# Substitutions in a minibinder against FlgN

The target was the flagellar protein FlgN from Bacillaceae.

Target sequence: MKVALLLREMTDVQLALLDLTRRKQPIIVENNLKELNQIIGQESSLVSKSRLLEKAIVRESEGRSLSSIVETSGDEESLMLRDTLLTTIHELKNQNEINQKLLNDSLAFVQGSLQLLQPNDSNKTYTRQASEKNESKALFDSKA

Starting minibinder: MKFTKEEVDAIYNNGFTDPVNESIEHQAEAALLAFGHAKILKKISKYGDPKELREFFAKDPELQKFYKDLKKFIKKNQ

Co-folded model of the target and the binder:
Amino acid sequence: MKVALLLREMTDVQLALLDLTRRKQPIIVENNLKELNQIIGQESSLVSKSRLLEKAIVRESEGRSLSSIVETSGDEESLMLRDTLLTTIHELKNQNEINQKLLNDSLAFVQGSLQLLQPNDSNKTYTRQASEKNESKALFDSKA
Amino acid sequence: MKFTKEEVDAIYNNGFTDPVNESIEHQAEAALLAFGHAKILKKISKYGDPKELREFFAKDPELQKFYKDLKKFIKKNQ
């Protein structure tokens, strides 16, 4: 009984996270800082609740498998809960991967742009080809 | 999507929310840094030659802090 209630609460949290994560994709595309800050706060709150709920679920399940817990409840709602919870987590993972790729592409561009603005001594050392690839760093020291 | 009983229990036993929770937290930091990219481009667009741009960067603490935070984030995630 108590584990089933906790699993229902977890499913609600994961559904809310999925909604937020789906809405985050256009916010990333539009560079909407106001909406981003709002979504990040809501996500952080739900992630914290998810961690607490998972600890409580594990504690109350006393080593039982999810399949065993659902079978003990033995009703249609428990089967729907299992399917909804795990499907939602899978879809959330997939949406997060999409959002991550969009962000990684932007960050790689920013990193490249900023490296051109900074002295390139560390970049030169990092590439090991200090001599040939791109001759000198006069771009930022030139007096023209 | 349908899972076998074995898949359901394997996901449950391995901390079924941890990978997703960690991904969301990484994305929050990454998104804030990516939006700083747009802000940086807007600041940079004010300058027409490399010397002025470099002088602006050297004197703008916000831009320097963002660059430092970006390097730290990238290093943490290598």

All structures and binding changes described here were computer predictions, not laboratory measurements.

## Q to Y at position 27, H to Q at position 37

These substitutions in the binder's second helix were predicted to destabilize the complex severely. Q27 had hydrogen-bonded to the target's K24 and N96 backbone, while H37 had rested against its F109 and V110. A bulky ring may have fitted poorly in glutamine's polar niche, but with no reliable bound structure, the cause stayed open.

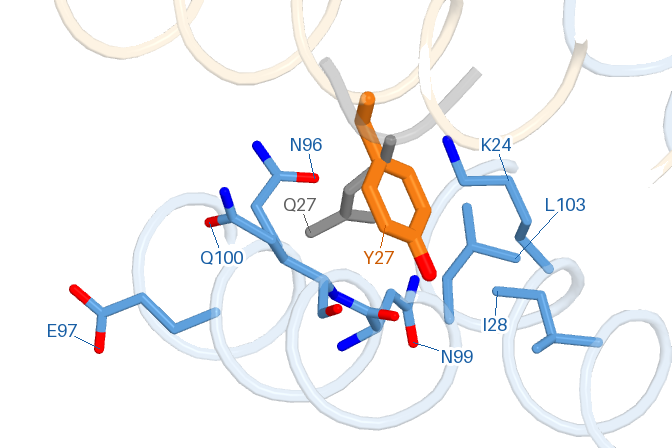
Q to Y at position 27 near the target's K24, N96 and Q100, with the old side chain gray, the new one orange and target residues blue. These views use one predicted model apiece and draw its polar contacts as dashes; some don't hold up in repeat predictions, and the text doesn't count them.

## Y to E at position 12, I to L at position 24, A to L at position 34

This mutant was far more likely to bind, by the model, and became the best design so far. The binder shifted. Where A34 had touched the target's S106, the larger leucine reached its L33 and L107, plausibly burying more hydrophobic surface. Positions 12 and 24 both lost packing, but the binder's D18 gained a salt bridge to the target's R51. All three substitutions were carried forward, their individual contributions unresolved.

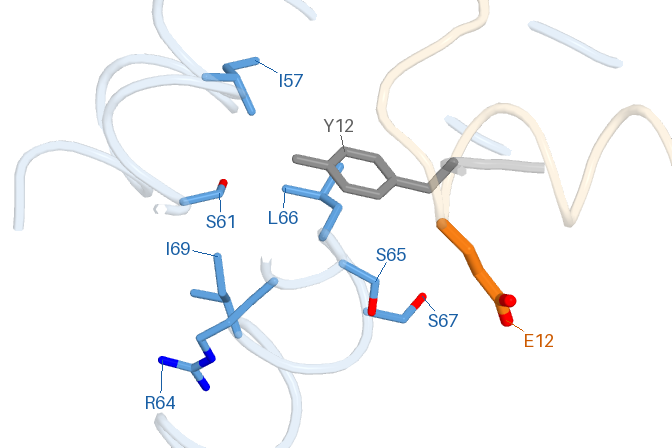
Y to E at position 12, near the target's I57, S65, L66 and S67.

## V to S at position 20, K to S at position 71

By the model, binding became much less likely. In the second helix, serine gave up valine's contact with the target's L92. In the fourth, S71 hydrogen-bonded to the target's Q111 but lost lysine's salt bridge to D121. Shortening both side chains apparently cost more than that bond returned.

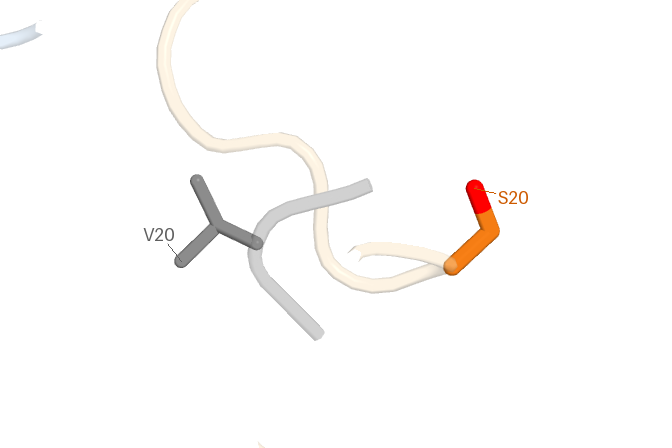
V to S at position 20, with the old binder overlaid on the new pose and no target residue close enough to draw.

## L to V at position 34, F to Y at position 35, L to F at position 53

Together these were predicted to destabilize the complex greatly, and no dependable pose emerged. The binder's L34 and F35 had shared the target's L33, while L53, in the third helix, had met its L117. Valine is shorter and less suited to helices than leucine, which may have mattered.

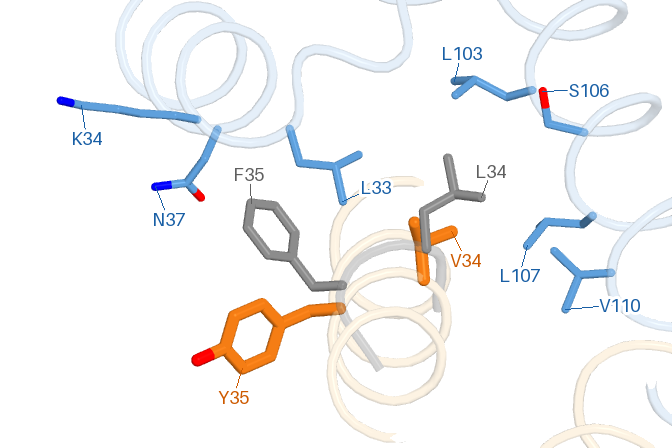
L to V at position 34 and F to Y at position 35, overlaid on the earlier pose near the target's L33, N37 and L107.

## F to V at position 35, P to D at position 50, R to F at position 54

The model rated this mutant less likely to bind. V35 only grazed the target's L33, where phenylalanine had covered L33 and N37. In the third helix, position 50 stayed clear of the target, and F54 kept arginine's contact with the target's L117. Farther away, the binder's T17 lost its hydrogen bond to the target's S50, a possible contributor.

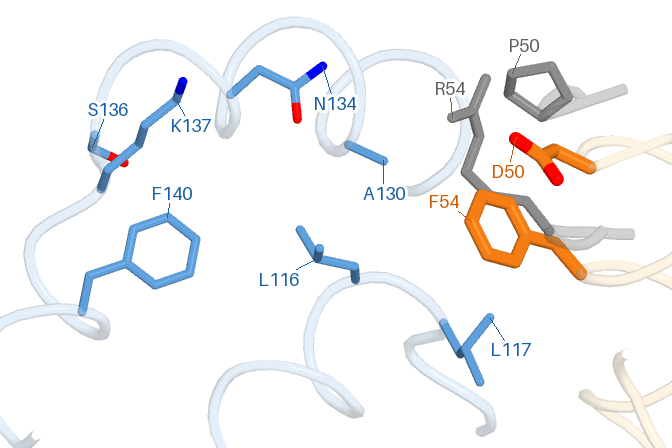
R to F at position 54 and P to D at position 50, near the target's L117 and S136.

## N to R at position 14, L to M at position 24, L to A at position 70

A large destabilization was predicted, along with a shifted pose. R14, like asparagine, only brushed the target's E54, and M24 exchanged the target's E43 for S44 and V47. The clearest loss was in the fourth helix, where alanine seemed too short to reach the target's L107, V110 and Q111 as leucine had.

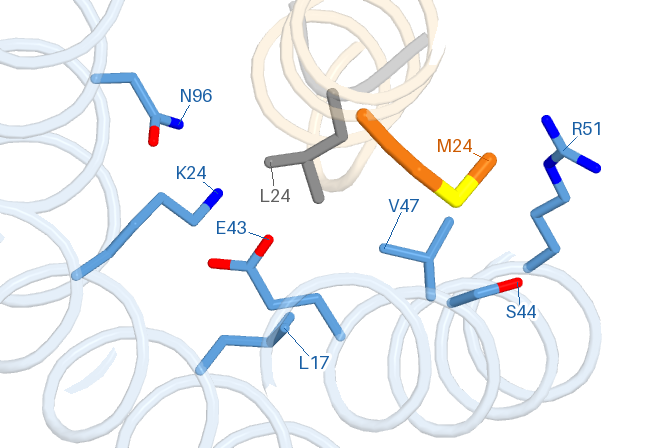
L to M at position 24, near the target's E43, S44 and V47.

## F to G at position 16, L to N at position 34, K to Y at position 71

This combination was much less likely to bind, by the model, which could not place it with confidence. In the loop after the first helix, F16 had nestled against the target's M10, L85 and I89. Glycine removed that ring, asparagine made position 34 polar, and tyrosine removed the charge at 71. Any of these could have contributed.

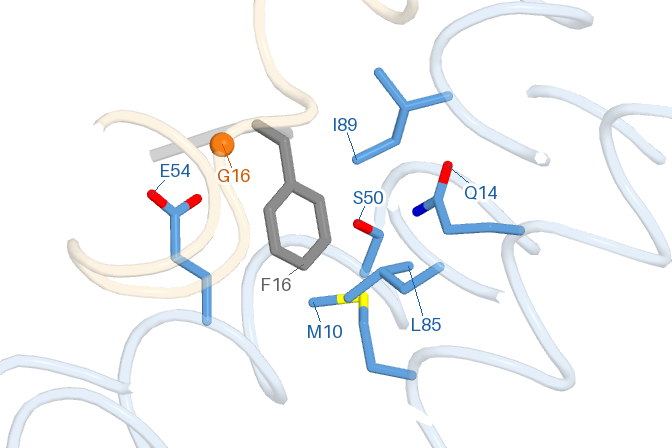
F to G at position 16, near the target's M10, L85 and I89.

## F to M at position 16, F to I at position 35, L to F at position 53

These hydrophobic exchanges were predicted to destabilize the complex. M16 kept the target's L85 and I89 but lost M10, suggesting that the ring filled this site better. I35 and F53 retained their predecessors' partners. The salt bridge from the binder's D18 to the target's R51 also disappeared.

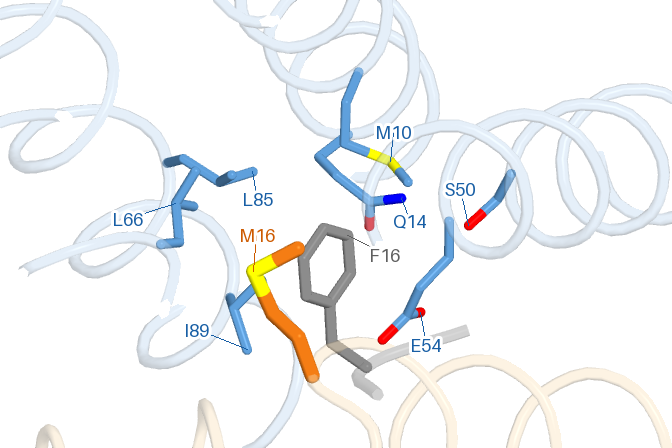
F to M at position 16, near the target's M10, L85 and I89.

## F to W at position 35, F to L at position 57, Y to R at position 67

Predicted stability was essentially unchanged. W35 added a hydrogen bond to the backbone of the target's L33. In the third and fourth helices, L57 and R67 covered less than the rings they replaced, both losing the target's L114. Gains and losses may have cancelled.

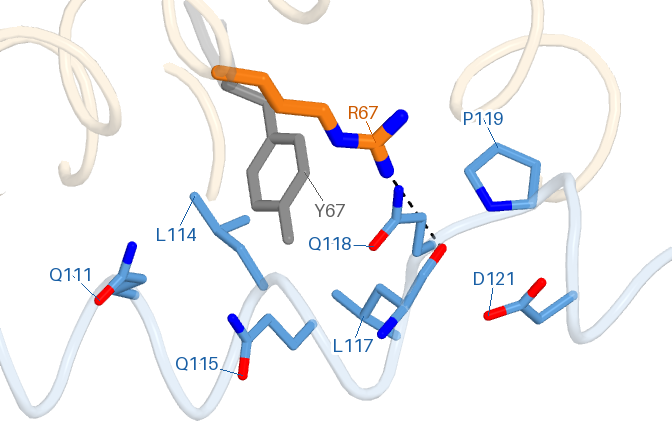
Y to R at position 67, near the target's L114, Q115 and Q118.

## N to E at position 14, G to P at position 15, P to L at position 50

By the model, this mutant was about as likely to bind as the best design so far. Loop positions 14 and 15 merely skimmed the target's E54, before and after. L50 found a new contact with the target's S136, without evident benefit.

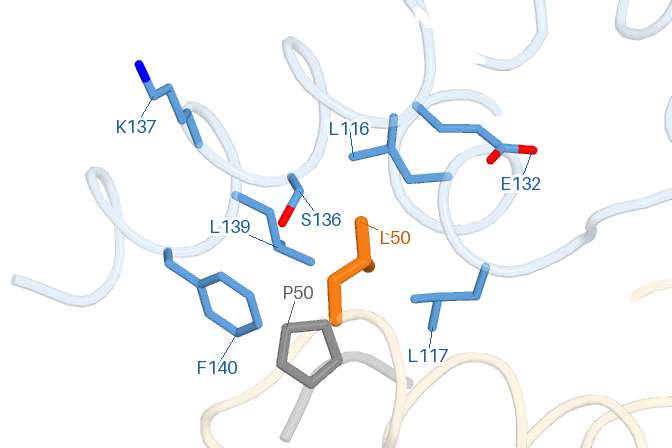
P to L at position 50, near the target's L117 and S136.

## F to L at position 3, E to L at position 12

The pair was predicted neither to stabilize nor to destabilize the complex appreciably. Near the binder's N terminus, L3 kept the target's L86 but lost T87 and H90. In the first helix, E12 had only grazed the target and leucine made no lasting contact, so little seemed at stake there.

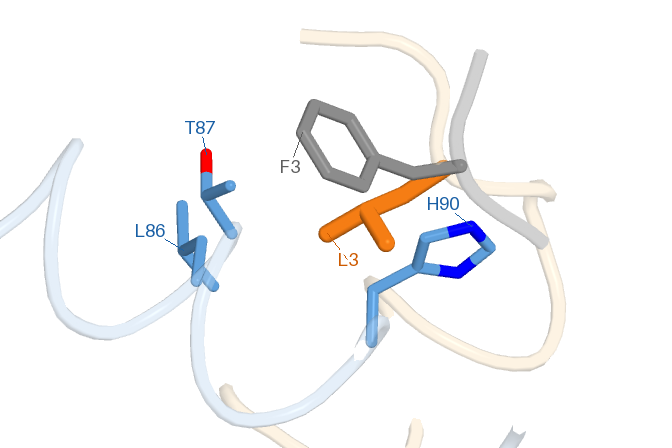
F to L at position 3, near the target's L86, T87 and H90.

## L to I at position 53, L to M at position 70, K to R at position 71

The modelled likelihood of binding hardly moved. I53 still met the target's L117, and M70 still covered its L107 and V110. R71 exchanged a salt bridge to the target's D121 for a hydrogen bond to Q118. Similar chemistry apparently preserved enough of this patch.

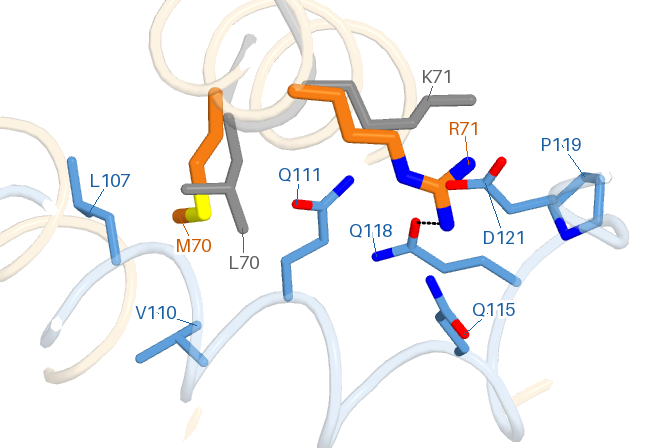
L to M at position 70 and K to R at position 71, near the target's L107, V110, Q111 and Q118.

## M to S at position 1, T to S at position 4, T to S at position 17

The three serines made binding less likely, by the model. Position 1 lost the target's T87 and H90, while position 4 stayed out of contact. At the start of the second helix, S17 still hydrogen-bonded to the target's E54 but lost S50 and R51. Threonine's methyl group may have helped seat this turn, since the neighboring D18 lost its salt bridge too.

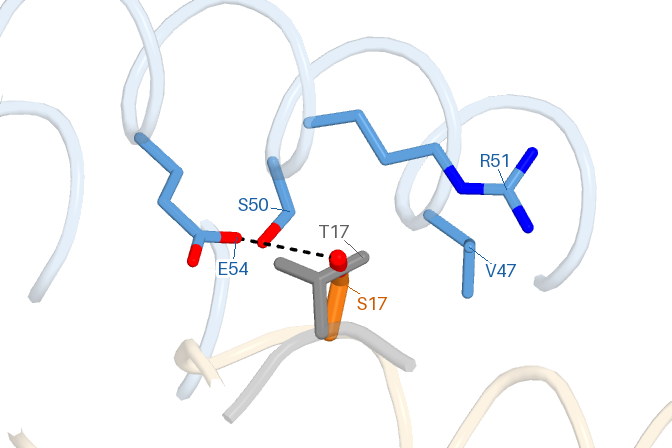
T to S at position 17, near the target's S50, R51 and E54.

## N to L at position 14, F to E at position 35

This mutant was predicted to stabilize the complex, and both substitutions were kept in the new best design so far. L14 settled among the target's I57, V58, L66 and I69, a hydrophobic pocket that asparagine, arginine and glutamate had left unused. E35 only brushed the target's L33 and N37, so leucine was the likelier source of the gain, although it was never tested alone. The binder's E7 also gained a salt bridge to the target's K93.

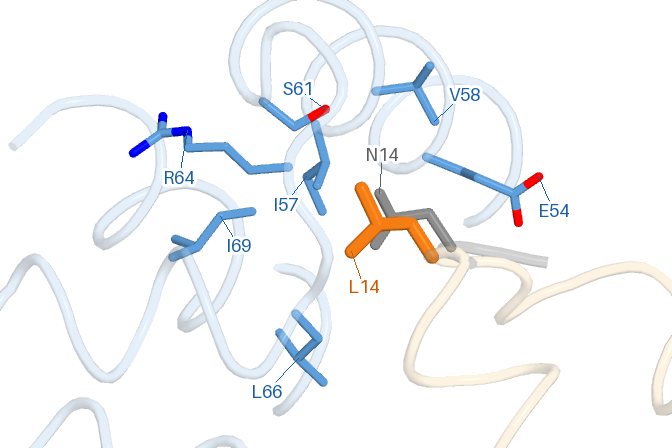
N to L at position 14, near the target's I57, V58, L66 and I69.

## F to V at position 3, E to Q at position 12, K to R at position 71

The prediction was a less stable complex. In the best design so far, E12 now formed a salt bridge with the target's R82. Neutral glutamine lost it, while keeping hydrogen bonds to the target's L66 and S67. V3 lost the target's T87, and R71 kept Q111. The missing charge offered one plausible explanation.

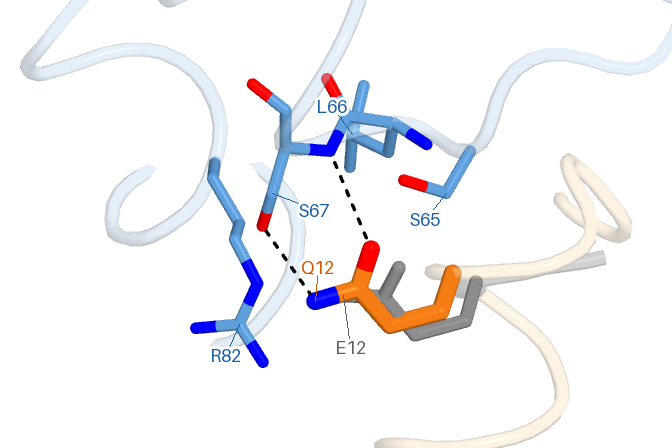
E to Q at position 12, near the target's L66, S67 and R82.

## K to T at position 2, R to K at position 54, L to R at position 70

Binding was far less likely for this mutant, by the model. Position 2 remained peripheral, and K54 lost the target's L117. R70 hydrogen-bonded to the target's Q111 but abandoned L107 and V110. Alongside the alanine and methionine mutants, this suggested that position 70 needed a sizable hydrophobic side chain.

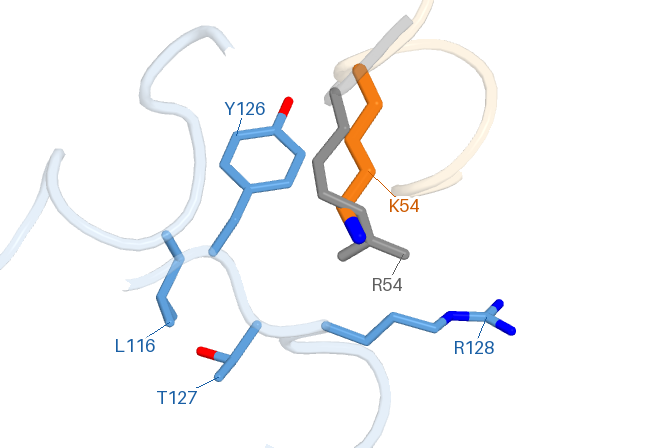
R to K at position 54, with the old binder overlaid on the new pose, near the target's L116 and Y126.

## I to V at position 11, V to S at position 20

These smaller side chains were predicted to destabilize the complex. In the first helix, V11 kept the target's L86 but fell short of L66 and I89, probably loosening the packing. Position 20 touched the target only lightly either way, although both mutants with serine there lost the bridge from the binder's D18 to the target's R51.

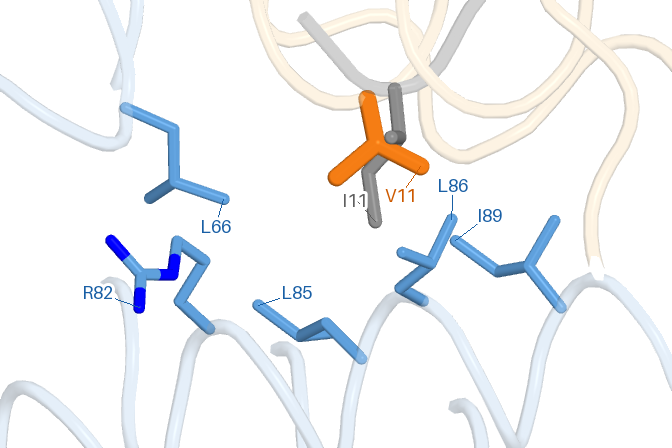
I to V at position 11, near the target's L66, L86 and I89.

## F to L at position 57, Q to I at position 64

By the model, the pair lowered the likelihood of binding. L57 kept the target's L117 but lost L114 and Q118, and isoleucine could not replace glutamine's hydrogen bond to Q118. L57 had appeared earlier in a mutant with no net change, so it could not be blamed alone.

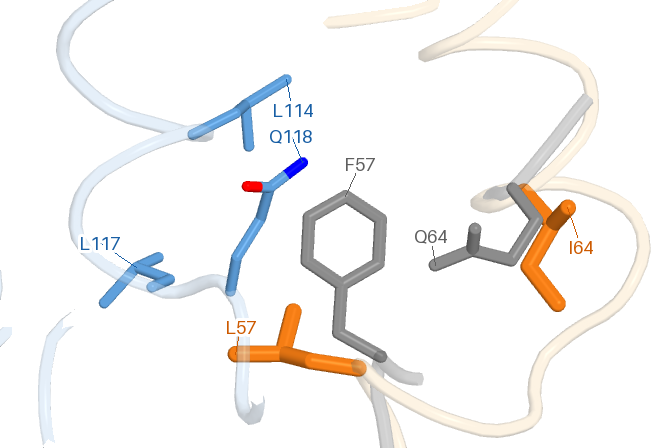
F to L at position 57 and Q to I at position 64, near the target's L114, L117 and Q118.

## The final design

The overall best carried Y to E at position 12, N to L at position 14, I to L at position 24, A to L at position 34 and F to E at position 35. Its interface was modelled confidently, and it was predicted to be far more likely to bind than the starting design.

Final sequence: MKFTKEEVDAIENLGFTDPVNESLEHQAEAALLLEGHAKILKKISKYGDPKELREFFAKDPELQKFYKDLKKFIKKNQ

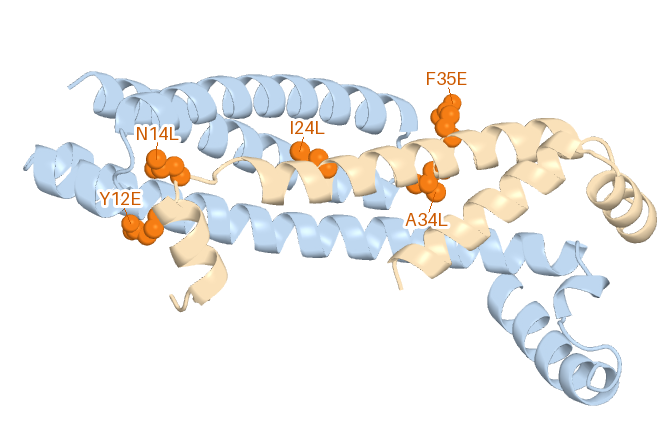
The final complex, with the target pale blue, the binder pale orange and side chains that differ from the start as orange spheres.

## What FlgN wanted from a binder

Because substitutions always came in groups, these preferences were inferences. The predictions favored hydrophobic side chains at binder positions 11, 14 and 16: isoleucine, leucine and phenylalanine against the target's I57, L66 and I89 region. They also favored leucine at 34 and leucine or methionine at 70, beside the target's L107.

Among polar contacts, they favored binder E12 facing the target's R82, T17 facing S50 and E54, D18 facing R51, and Q27 facing K24 and N96. Position 35 needed no ring, and positions 15 and 50 accepted changes without predicted benefit.

The things to avoid, by the model, were shrinking or polarizing the hydrophobic anchors, placing serine at position 20, and disturbing the turn at binder positions 17 and 18, whose salt bridge vanished in several of the less favorable mutants.